# Editing a minibinder against a bacterial cupin barrel domain

The binder covered an exposed strand of a bacterial Cupin 2 conserved barrel domain protein, together with the adjoining sheet face and nearby loops. The effects on binding described here, like the structures, were computed and would need confirming by experiment.

Target sequence: MNIIRRKPAHRDARGVITDLHVGEPVNALTTVTCRKGSVRGNHFHKLTTQFTYVLSGRLRYFARNEGDAVKRRVVRSGDLVTSLPRECHAFEALEDSVLLAFCHGPRAGLNYESDTYRLAEPLTAPKPKRSRRP

Starting sequence of the 94-residue binder: GEEIQEEILNAVLDFVRQELESGESVSLLLDFSSYSEELIERFMQRLMSMAIEYALKYAKASSEEKRRKPSSSFFDFRVSYDPKDGRLFIEIKR

Structure prediction before any mutation:
């Protein structure tokens, strides 16, 4: 799980400049609007690295690597999340939120969903309750 | 020339803005193989800036405005460019 707090590169009376993504090439850009309570992701990529910046709002981020338990963290405006290949990930909006996604991988043009593998059991699913049988 | 290419790109920007305002979906696959990478990069920056503008309208809007005003409604926006074949994909998904 990789979460970095992005800090302003420059500040003056006009406002601030914050660099969201530097150094790595990207071939796809996405803006995602999330209603409170909505869920995005519950998938992984085999070849794509996804960078997700929280532009506005607050979400619970879920991540799982093979063999590990699900990790959970609250992310908010200013946070940059990196989801590496094979890392399962999901976002649950805790309020109306806006995400910016930047991708590096085979997700280009009409094939932007081709490297997306949905999970049979969502990371965001609540644990089953113990059955009570008379 | 480049002047005509810029007019075409401005027309695409105007079209995408109109669809964001009206709450419509868009799916465009455009061949820009004759355009310089520098021009396409500036165009993609303008597209993303526009998408962020409307995403912030969504984030700032009241619940009633989100229901009533198409320009404040939910959307996903995608843009991707393949420099190998010069094709650009633009999508507004509702």
């Amino acid at each position: 799980m990789n979460i970095i707090r992005r800090k302003p590169a420059h500040r003056d009376a006009r406002g601030v400049i914050t660099d969201l993504h530097v150094g790595e090439p990207v071939n796809a850009l996405t803006t995602v609007t999330c209603r409170k309570g909505s869920v995005r992701g519950n998938h992984f990529h085999k070849l794509t690295t996804q960078f997700t910046y929280v532009l506005s709002g607050r979400l619970r981020y879920f991540a799982r690597n093979e063999g590990d338990a699900v990790k959970r963290r609250v992310v908010r405006s200013g946070d940059l999340v990196t989801s590496l290949p094979r890392e399962c990930h999901a976002f649950e909006a805790l309020e109306d939120s806006v995400l910016l996604a930047f991708c590096h991988g085979p997700r280009a043009g009409l094939n932007y969903e081709s490297d997306t593998y949905r999970l049979a059991e969502p990371l965001t699913a609540p644990k089953p309750k113990r059955s009570r049988r008379p | 020339g480049e002047e005509i290419q810029e007019e075409i790109l401005n027309a695409v920007l105007d079209f995408v803005r109109q669809e964001l305002e009206s709450g419509e979906s868009v799916s465009l696959l455009l061949d820009f193989s004759s355009y310089s990478e520098e021009l396409i990069e500036r165009f993609m920056q303008r597209l993303m800036s526009m998408a962020i503008e409307y995403a912030l309208k969504y984030a700032k809007a009241s619940s009633e405005e989100k229901r009533r005003k198409p320009s404040s409604s939910f959307f996903d926006f995608r843009v991707s460019y393949d420099p190998k074949d010069g094709r650009l994909f633009i999508e507004i998904k509702r």

In the starting model, the binder's strand 2 paired through backbone hydrogen bonds with target Leu29, Thr31 and Thr33. Its helix 2 lay across target Leu29, Leu55, Val98 and Leu100, while its strands 1 and 3 reached the loop carrying target Leu110. Each step made one edit to the binder and was compared with the incumbent, the best design up to that point.

## The binder's sheet and helix 2

The first step, E91K, reversed the charge of a strand 3 glutamate that only grazed target Tyr112. Predicted binding was essentially unchanged, and the starting design remained the incumbent. Lys91 made no lasting target contact, and binder Ser80 lost touch with target Ala108. The position was probably too peripheral for its charge to matter.

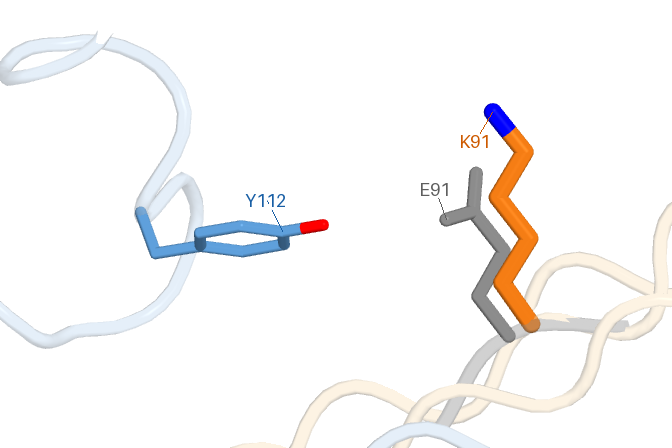
The E91K edit beside target Tyr112, with the old side chain in gray, the new one in orange and the target in blue. Each close-up shows one of several predicted models, with close polar atoms joined by dashes; some don't hold up in repeat predictions, and the text doesn't count them.

V79I enlarged a strand 2 valine that rested against target Leu29 and shared a backbone hydrogen bond with it. The variant matched the incumbent in silico and was not adopted. Ile79 kept the bond but lost the packing, while binder Tyr81 paired with target Asn27 and binder Asp82 reached target Ala108. Both side chains are β-branched and suit a strand, which may explain the tolerance.

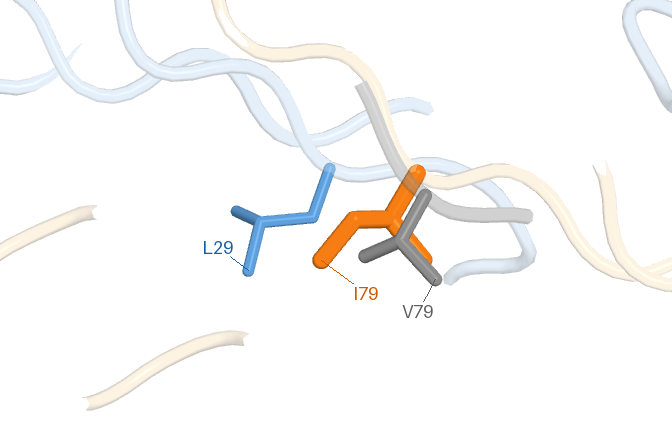
The V79I edit beside target Leu29.

In helix 2, M44F replaced a methionine that had only marginal contact with target Leu29. This edit was predicted to improve binding by a large margin and gave a new incumbent. Phe44 lay against target Asn27, and binder Ile52, Ala55 and Tyr58 gained contacts with target Leu29, Thr31 and Val98, respectively. Tyr58 left target Asp96, and binder Asp76 lost its hydrogen bond to the backbone of target Thr33. The rigid ring may have filled space that the flexible methionine had left open, seating the whole helix better.

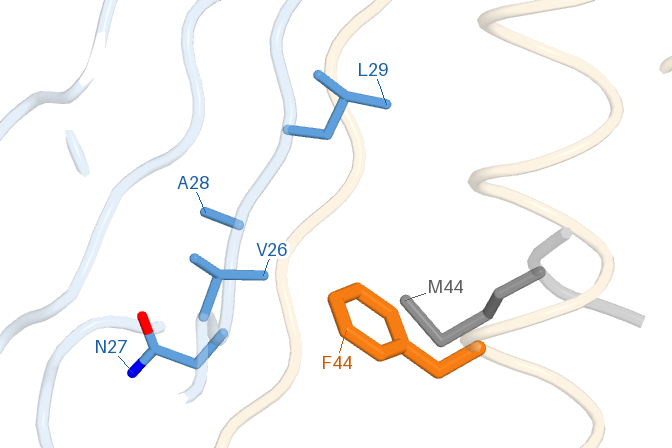
The M44F edit with target Val26, Asn27, Ala28 and Leu29.

F77K put a charge in the middle of strand 2, where the phenylalanine's backbone was hydrogen-bonded to target Thr31. It underperformed severely in silico and was discarded. The variant could not be placed reliably on the target. Lysine can form the same backbone bond, so that contact does not explain the result; the ring may have supported the hydrophobic core behind the strand.

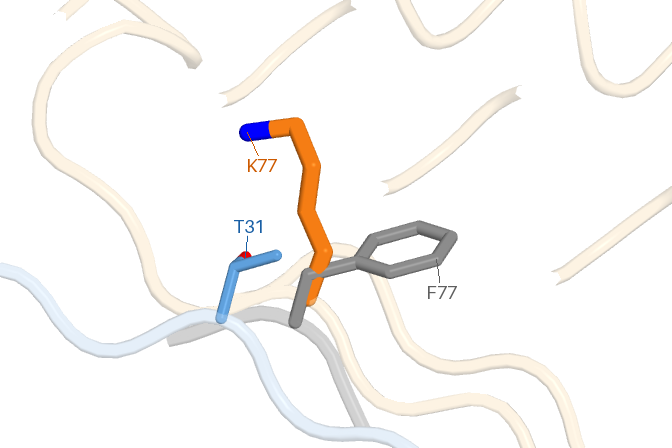
The F77K edit beside target Thr31.

## Strand 3 and the binder's loops

F89N replaced a strand 3 phenylalanine that had no persistent target contact in the incumbent, though it had touched target Gly109 and Leu110 at the start. The edit was predicted to impair binding and was dropped. Asn89 nevertheless touched target Leu110, and binder Ser80 gained packing against target Gly109. These gains leave the decline unexplained, although a small polar residue may have supported the binder's sheet less well.

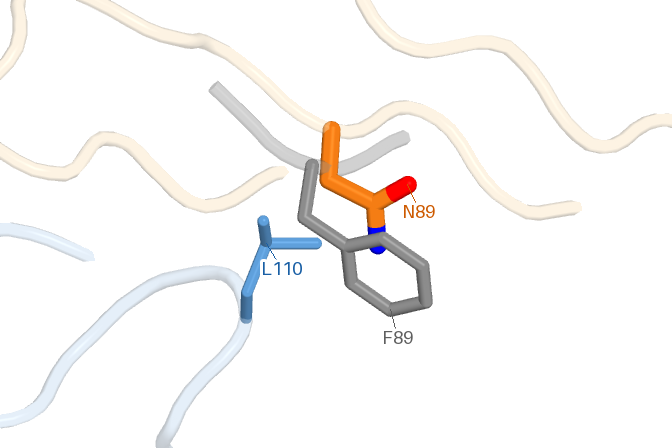
The F89N edit beside target Leu110.

K84M removed the charge from a loop lysine that made no regular contact with the target. Predicted binding held level, so the incumbent stood. Met84 found no partner either, suggesting that this side chain contributed little to the interface.

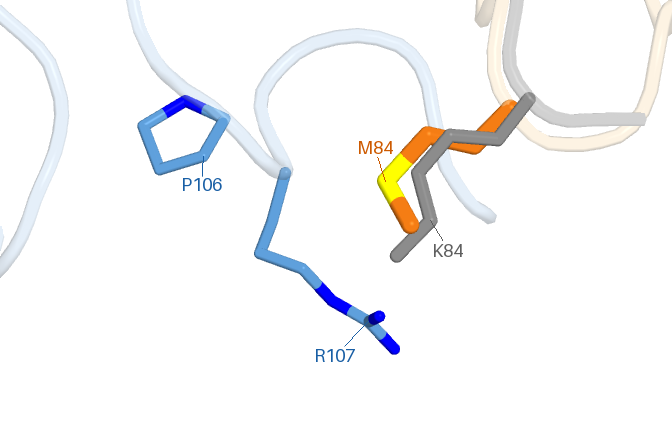
The K84M edit near target Pro106 and Arg107.

In the loop leading into strand 2, F74I replaced a ring that lay against target Thr33, Arg35 and Arg40. The variant ran even with the incumbent in silico and was not kept. Ile74 retained Thr33 and Arg35 and exchanged Arg40 for Cys34. An aliphatic side chain apparently covered this patch about as well as an aromatic one.

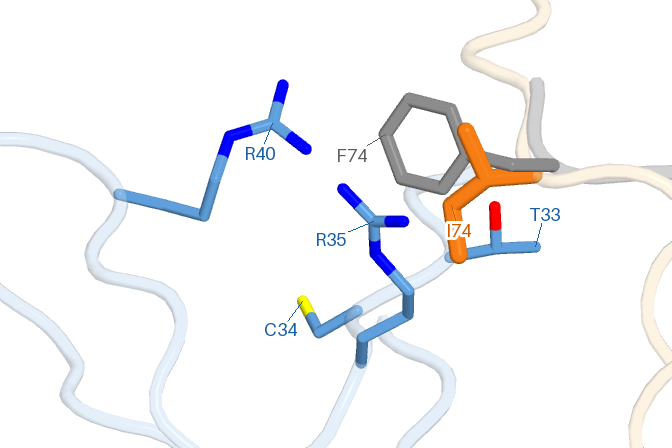
The F74I edit with target Thr33, Cys34, Arg35 and Arg40.

F74D placed an acid at the same position, where the ring touched target Thr33 and both arginines. It underperformed in silico and was rejected. Asp74 formed a salt bridge with target Arg35, and binder Phe89 reached target Leu110, but the ring's packing was gone. An exposed ion pair competes with water and probably could not repay the lost nonpolar contact.

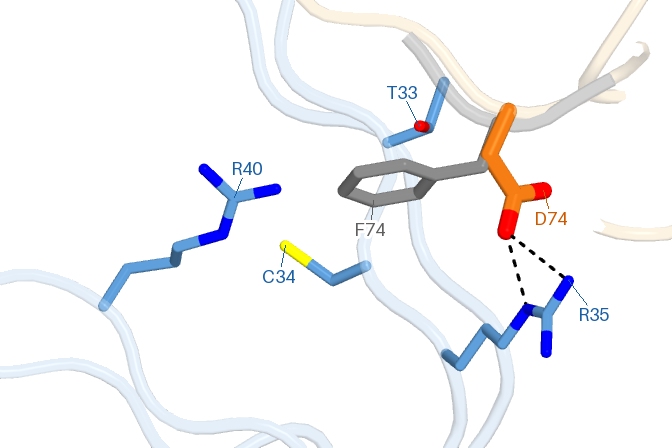
The F74D edit with target Thr33, Cys34, Arg35 and Arg40.

With F74L, leucine took the ring's place against target Thr33, Arg35 and Arg40. No appreciable change in binding was predicted, and Phe74 stayed. Leu74 touched Thr33 and Arg35, while binder Asp82 gained contact with target Ala108. As with isoleucine, hydrophobic bulk seemed sufficient, even without reaching Arg40.

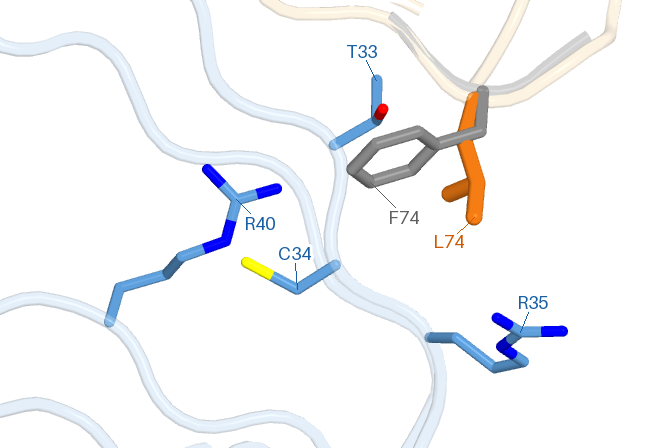
The F74L edit with target Thr33, Cys34, Arg35 and Arg40.

## The paired strand and its neighbors

V79A shortened the valine whose backbone paired with target Leu29. The edit was predicted to impair binding and was not retained. The backbone bond survived, but binder Ile52, Ala55 and Arg78 lost their packing against target Leu29, Thr31 and Thr30, respectively. Since isoleucine had been tolerated, β-branched bulk here probably helped hold both strand and helix in position.

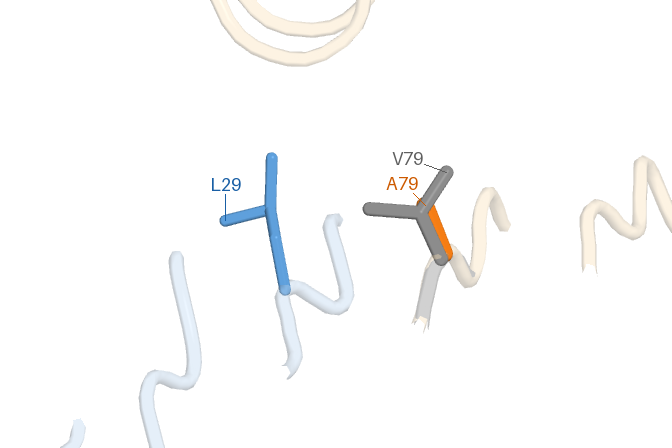
The V79A edit beside target Leu29.

Y58K replaced the helix 2 tyrosine that covered target Thr33 and Val98. The incumbent outperformed this variant in silico and remained in place. Lys58 touched the same residues, and binder Ala55, Ala59 and Phe74 gained contacts with target Leu100, Leu55 and Asp96, respectively. The contacts alone do not account for the decline, but a flexible, charged chain may have suited this uncharged patch less well than a broad ring.

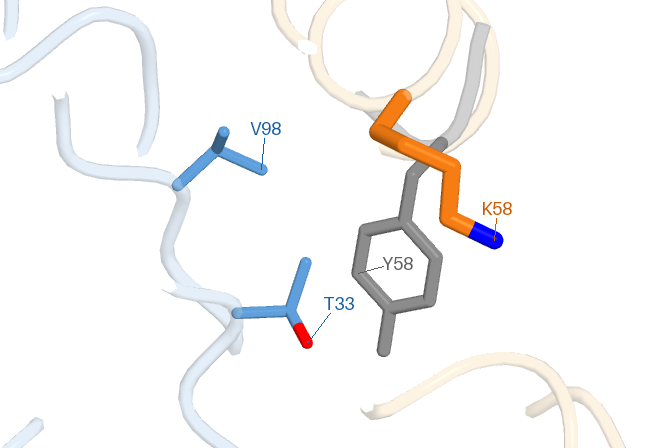
The Y58K edit with target Thr33 and Val98.

D76R reversed the charge of the strand 2 aspartate that touched target Val32 and formed a salt bridge with target Arg40. It was predicted to impair binding greatly and was discarded. No dependable bound arrangement emerged. The likely cause was the replacement of an attractive pair by a bulky positive residue facing the positive Arg40.

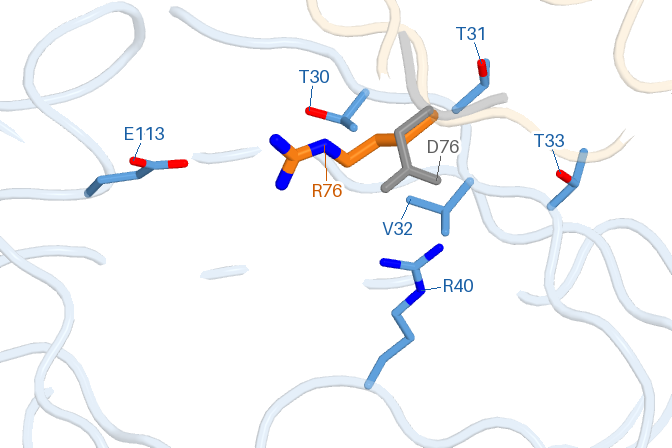
The D76R edit with target Thr30 to Thr33, Arg40 and Glu113.

F74A cut the ring lying against target Thr33, Arg35 and Arg40 back to a methyl group. This variant underperformed in silico, leaving the incumbent unchanged. Ala74 touched only Arg35. Binder Phe89 gained target Leu110, but Phe44, Ile52 and Ala55 in helix 2 lost their contacts with target Asn27, Leu29 and Thr31. Together, the variants at position 74 suggested that it needed both size and nonpolar character.

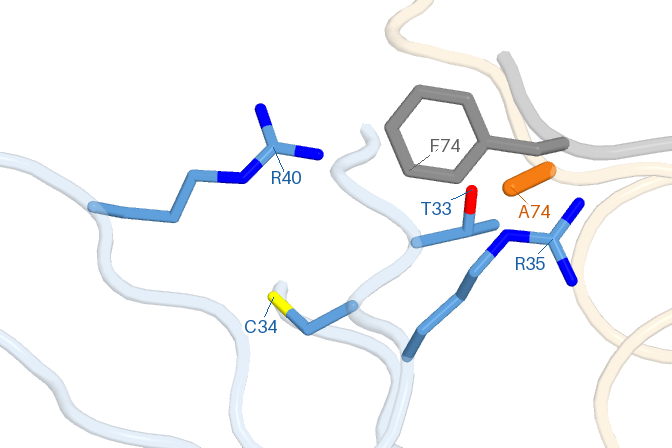
The F74A edit with target Thr33, Cys34, Arg35 and Arg40.

R78T shortened a strand 2 arginine that lay against target Thr30 and Tyr112. The variant outperformed the incumbent in silico and replaced it, carrying M44F forward. Thr78 stayed against Thr30 and added a hydrogen bond to it. A short hydroxyl-bearing side chain probably suited this close neighbor across the strands, with less flexibility to lose on binding than arginine.

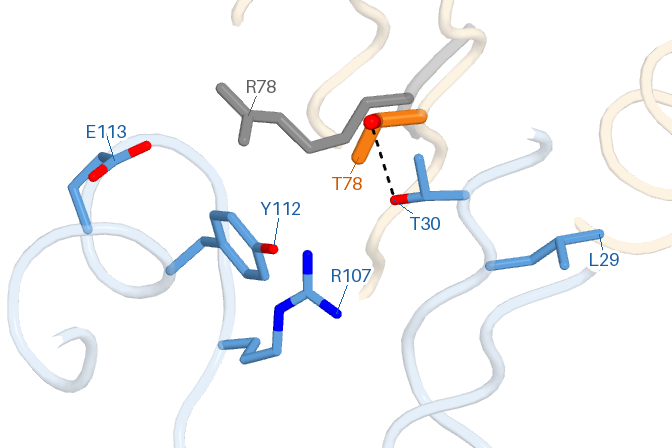
The R78T edit with target Leu29, Thr30, Arg107, Tyr112 and Glu113.

L56V trimmed the helix 2 leucine in contact with target Leu55. Binding was predicted to improve, and the edit joined M44F and R78T in the incumbent. Val56 touched the same residue, so the contacts offered no clear explanation. The shorter side chain may have fitted more comfortably between helix and target.

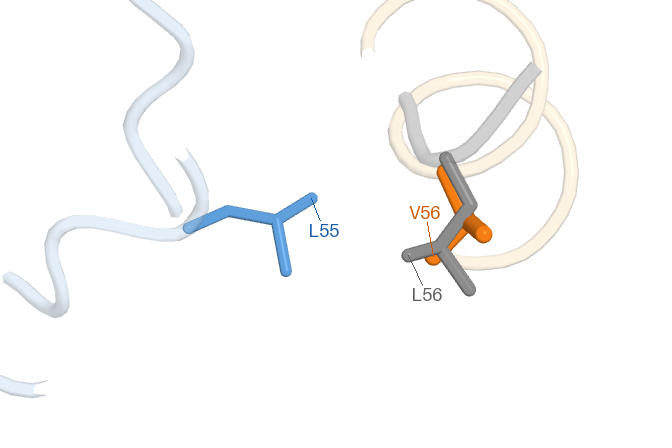
The L56V edit beside target Leu55.

T78S removed the methyl group from the threonine, which in this incumbent was hydrogen-bonded to target Thr30 and touched both Thr30 and Tyr112. The two designs performed alike in silico, and threonine was retained. Ser78 preserved the bond and packing with Thr30 but left Tyr112. Binder Lys93 gained a hydrogen bond to Tyr112, and binder Val79 touched target Leu29. The shared hydroxyl thus appeared to matter more than the methyl group.

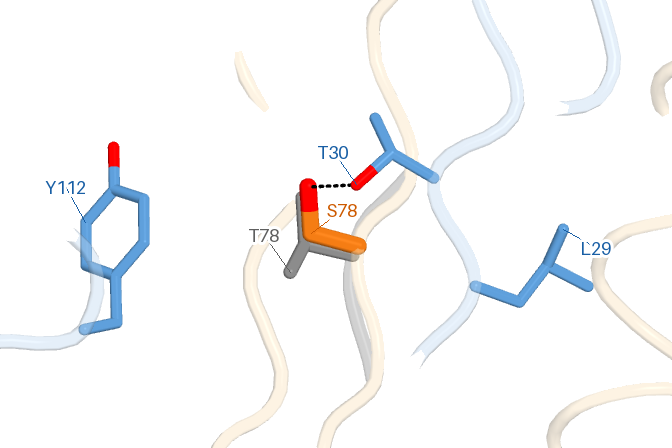
The T78S edit with target Leu29, Thr30 and Tyr112.

F75L replaced a strand 2 phenylalanine that lay against target Thr33 and bonded to it through the backbone. The predicted effect on binding was negligible, and the edit was not carried forward. Leu75 kept the hydrogen bonds but lost the packing, and binder Asp76 left target Val32. In helix 2, Ala51 gained contact with target Leu29 and a hydrogen bond to Thr31, while Ile52 reached target Leu100. The preserved pairing and these gains may have offset the loss of the ring.

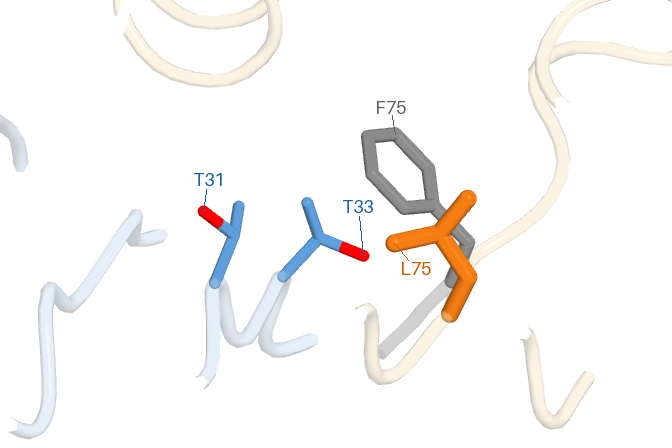
The F75L edit with target Thr31 and Thr33.

## The interface as a whole

The best design combined M44F, L56V and R78T. It far outperformed the starting design in silico, and its interface was predicted with confidence.

Final binder sequence: GEEIQEEILNAVLDFVRQELESGESVSLLLDFSSYSEELIERFFQRLMSMAIEYAVKYAKASSEEKRRKPSSSFFDFTVSYDPKDGRLFIEIKR

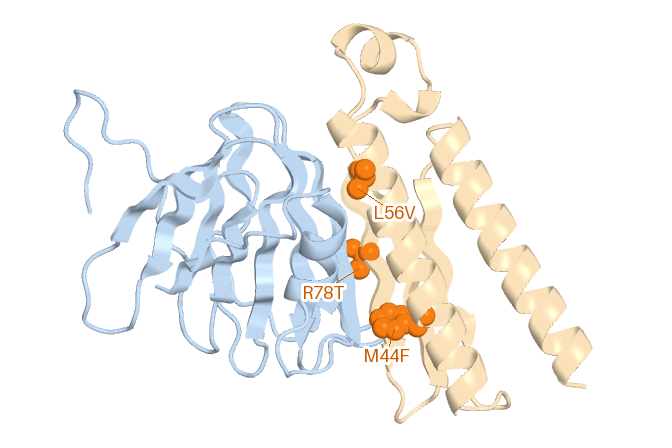
The final complex, with the target in pale blue, the binder in pale orange and the side chains that differ from the start as orange spheres.

The predictions favored a binder strand paired along the target's exposed edge, with binder Phe75, Phe77, Val79 and Tyr81 bonded through their backbones to target Thr33, Thr31, Leu29 and Asn27. Along that strand, they favored an acid at 76 facing target Arg40, phenylalanine at 77, threonine or serine at 78 beside target Thr30, and valine or isoleucine at 79. Leucine served as well as phenylalanine at 75, and position 74 called for a large hydrophobic side chain over target Thr33 and Arg35.

On helix 2, the predictions favored phenylalanine at 44 against target Asn27, valine at 56 against target Leu55, and tyrosine at 58 over target Thr33 and Val98. Binder positions 84 and 91 were indifferent to the edits tried. The changes most strongly disfavored were arginine at 76 and lysine at 77, followed by lysine at 58, aspartate at 74, alanine at 74 or 79, and asparagine at 89.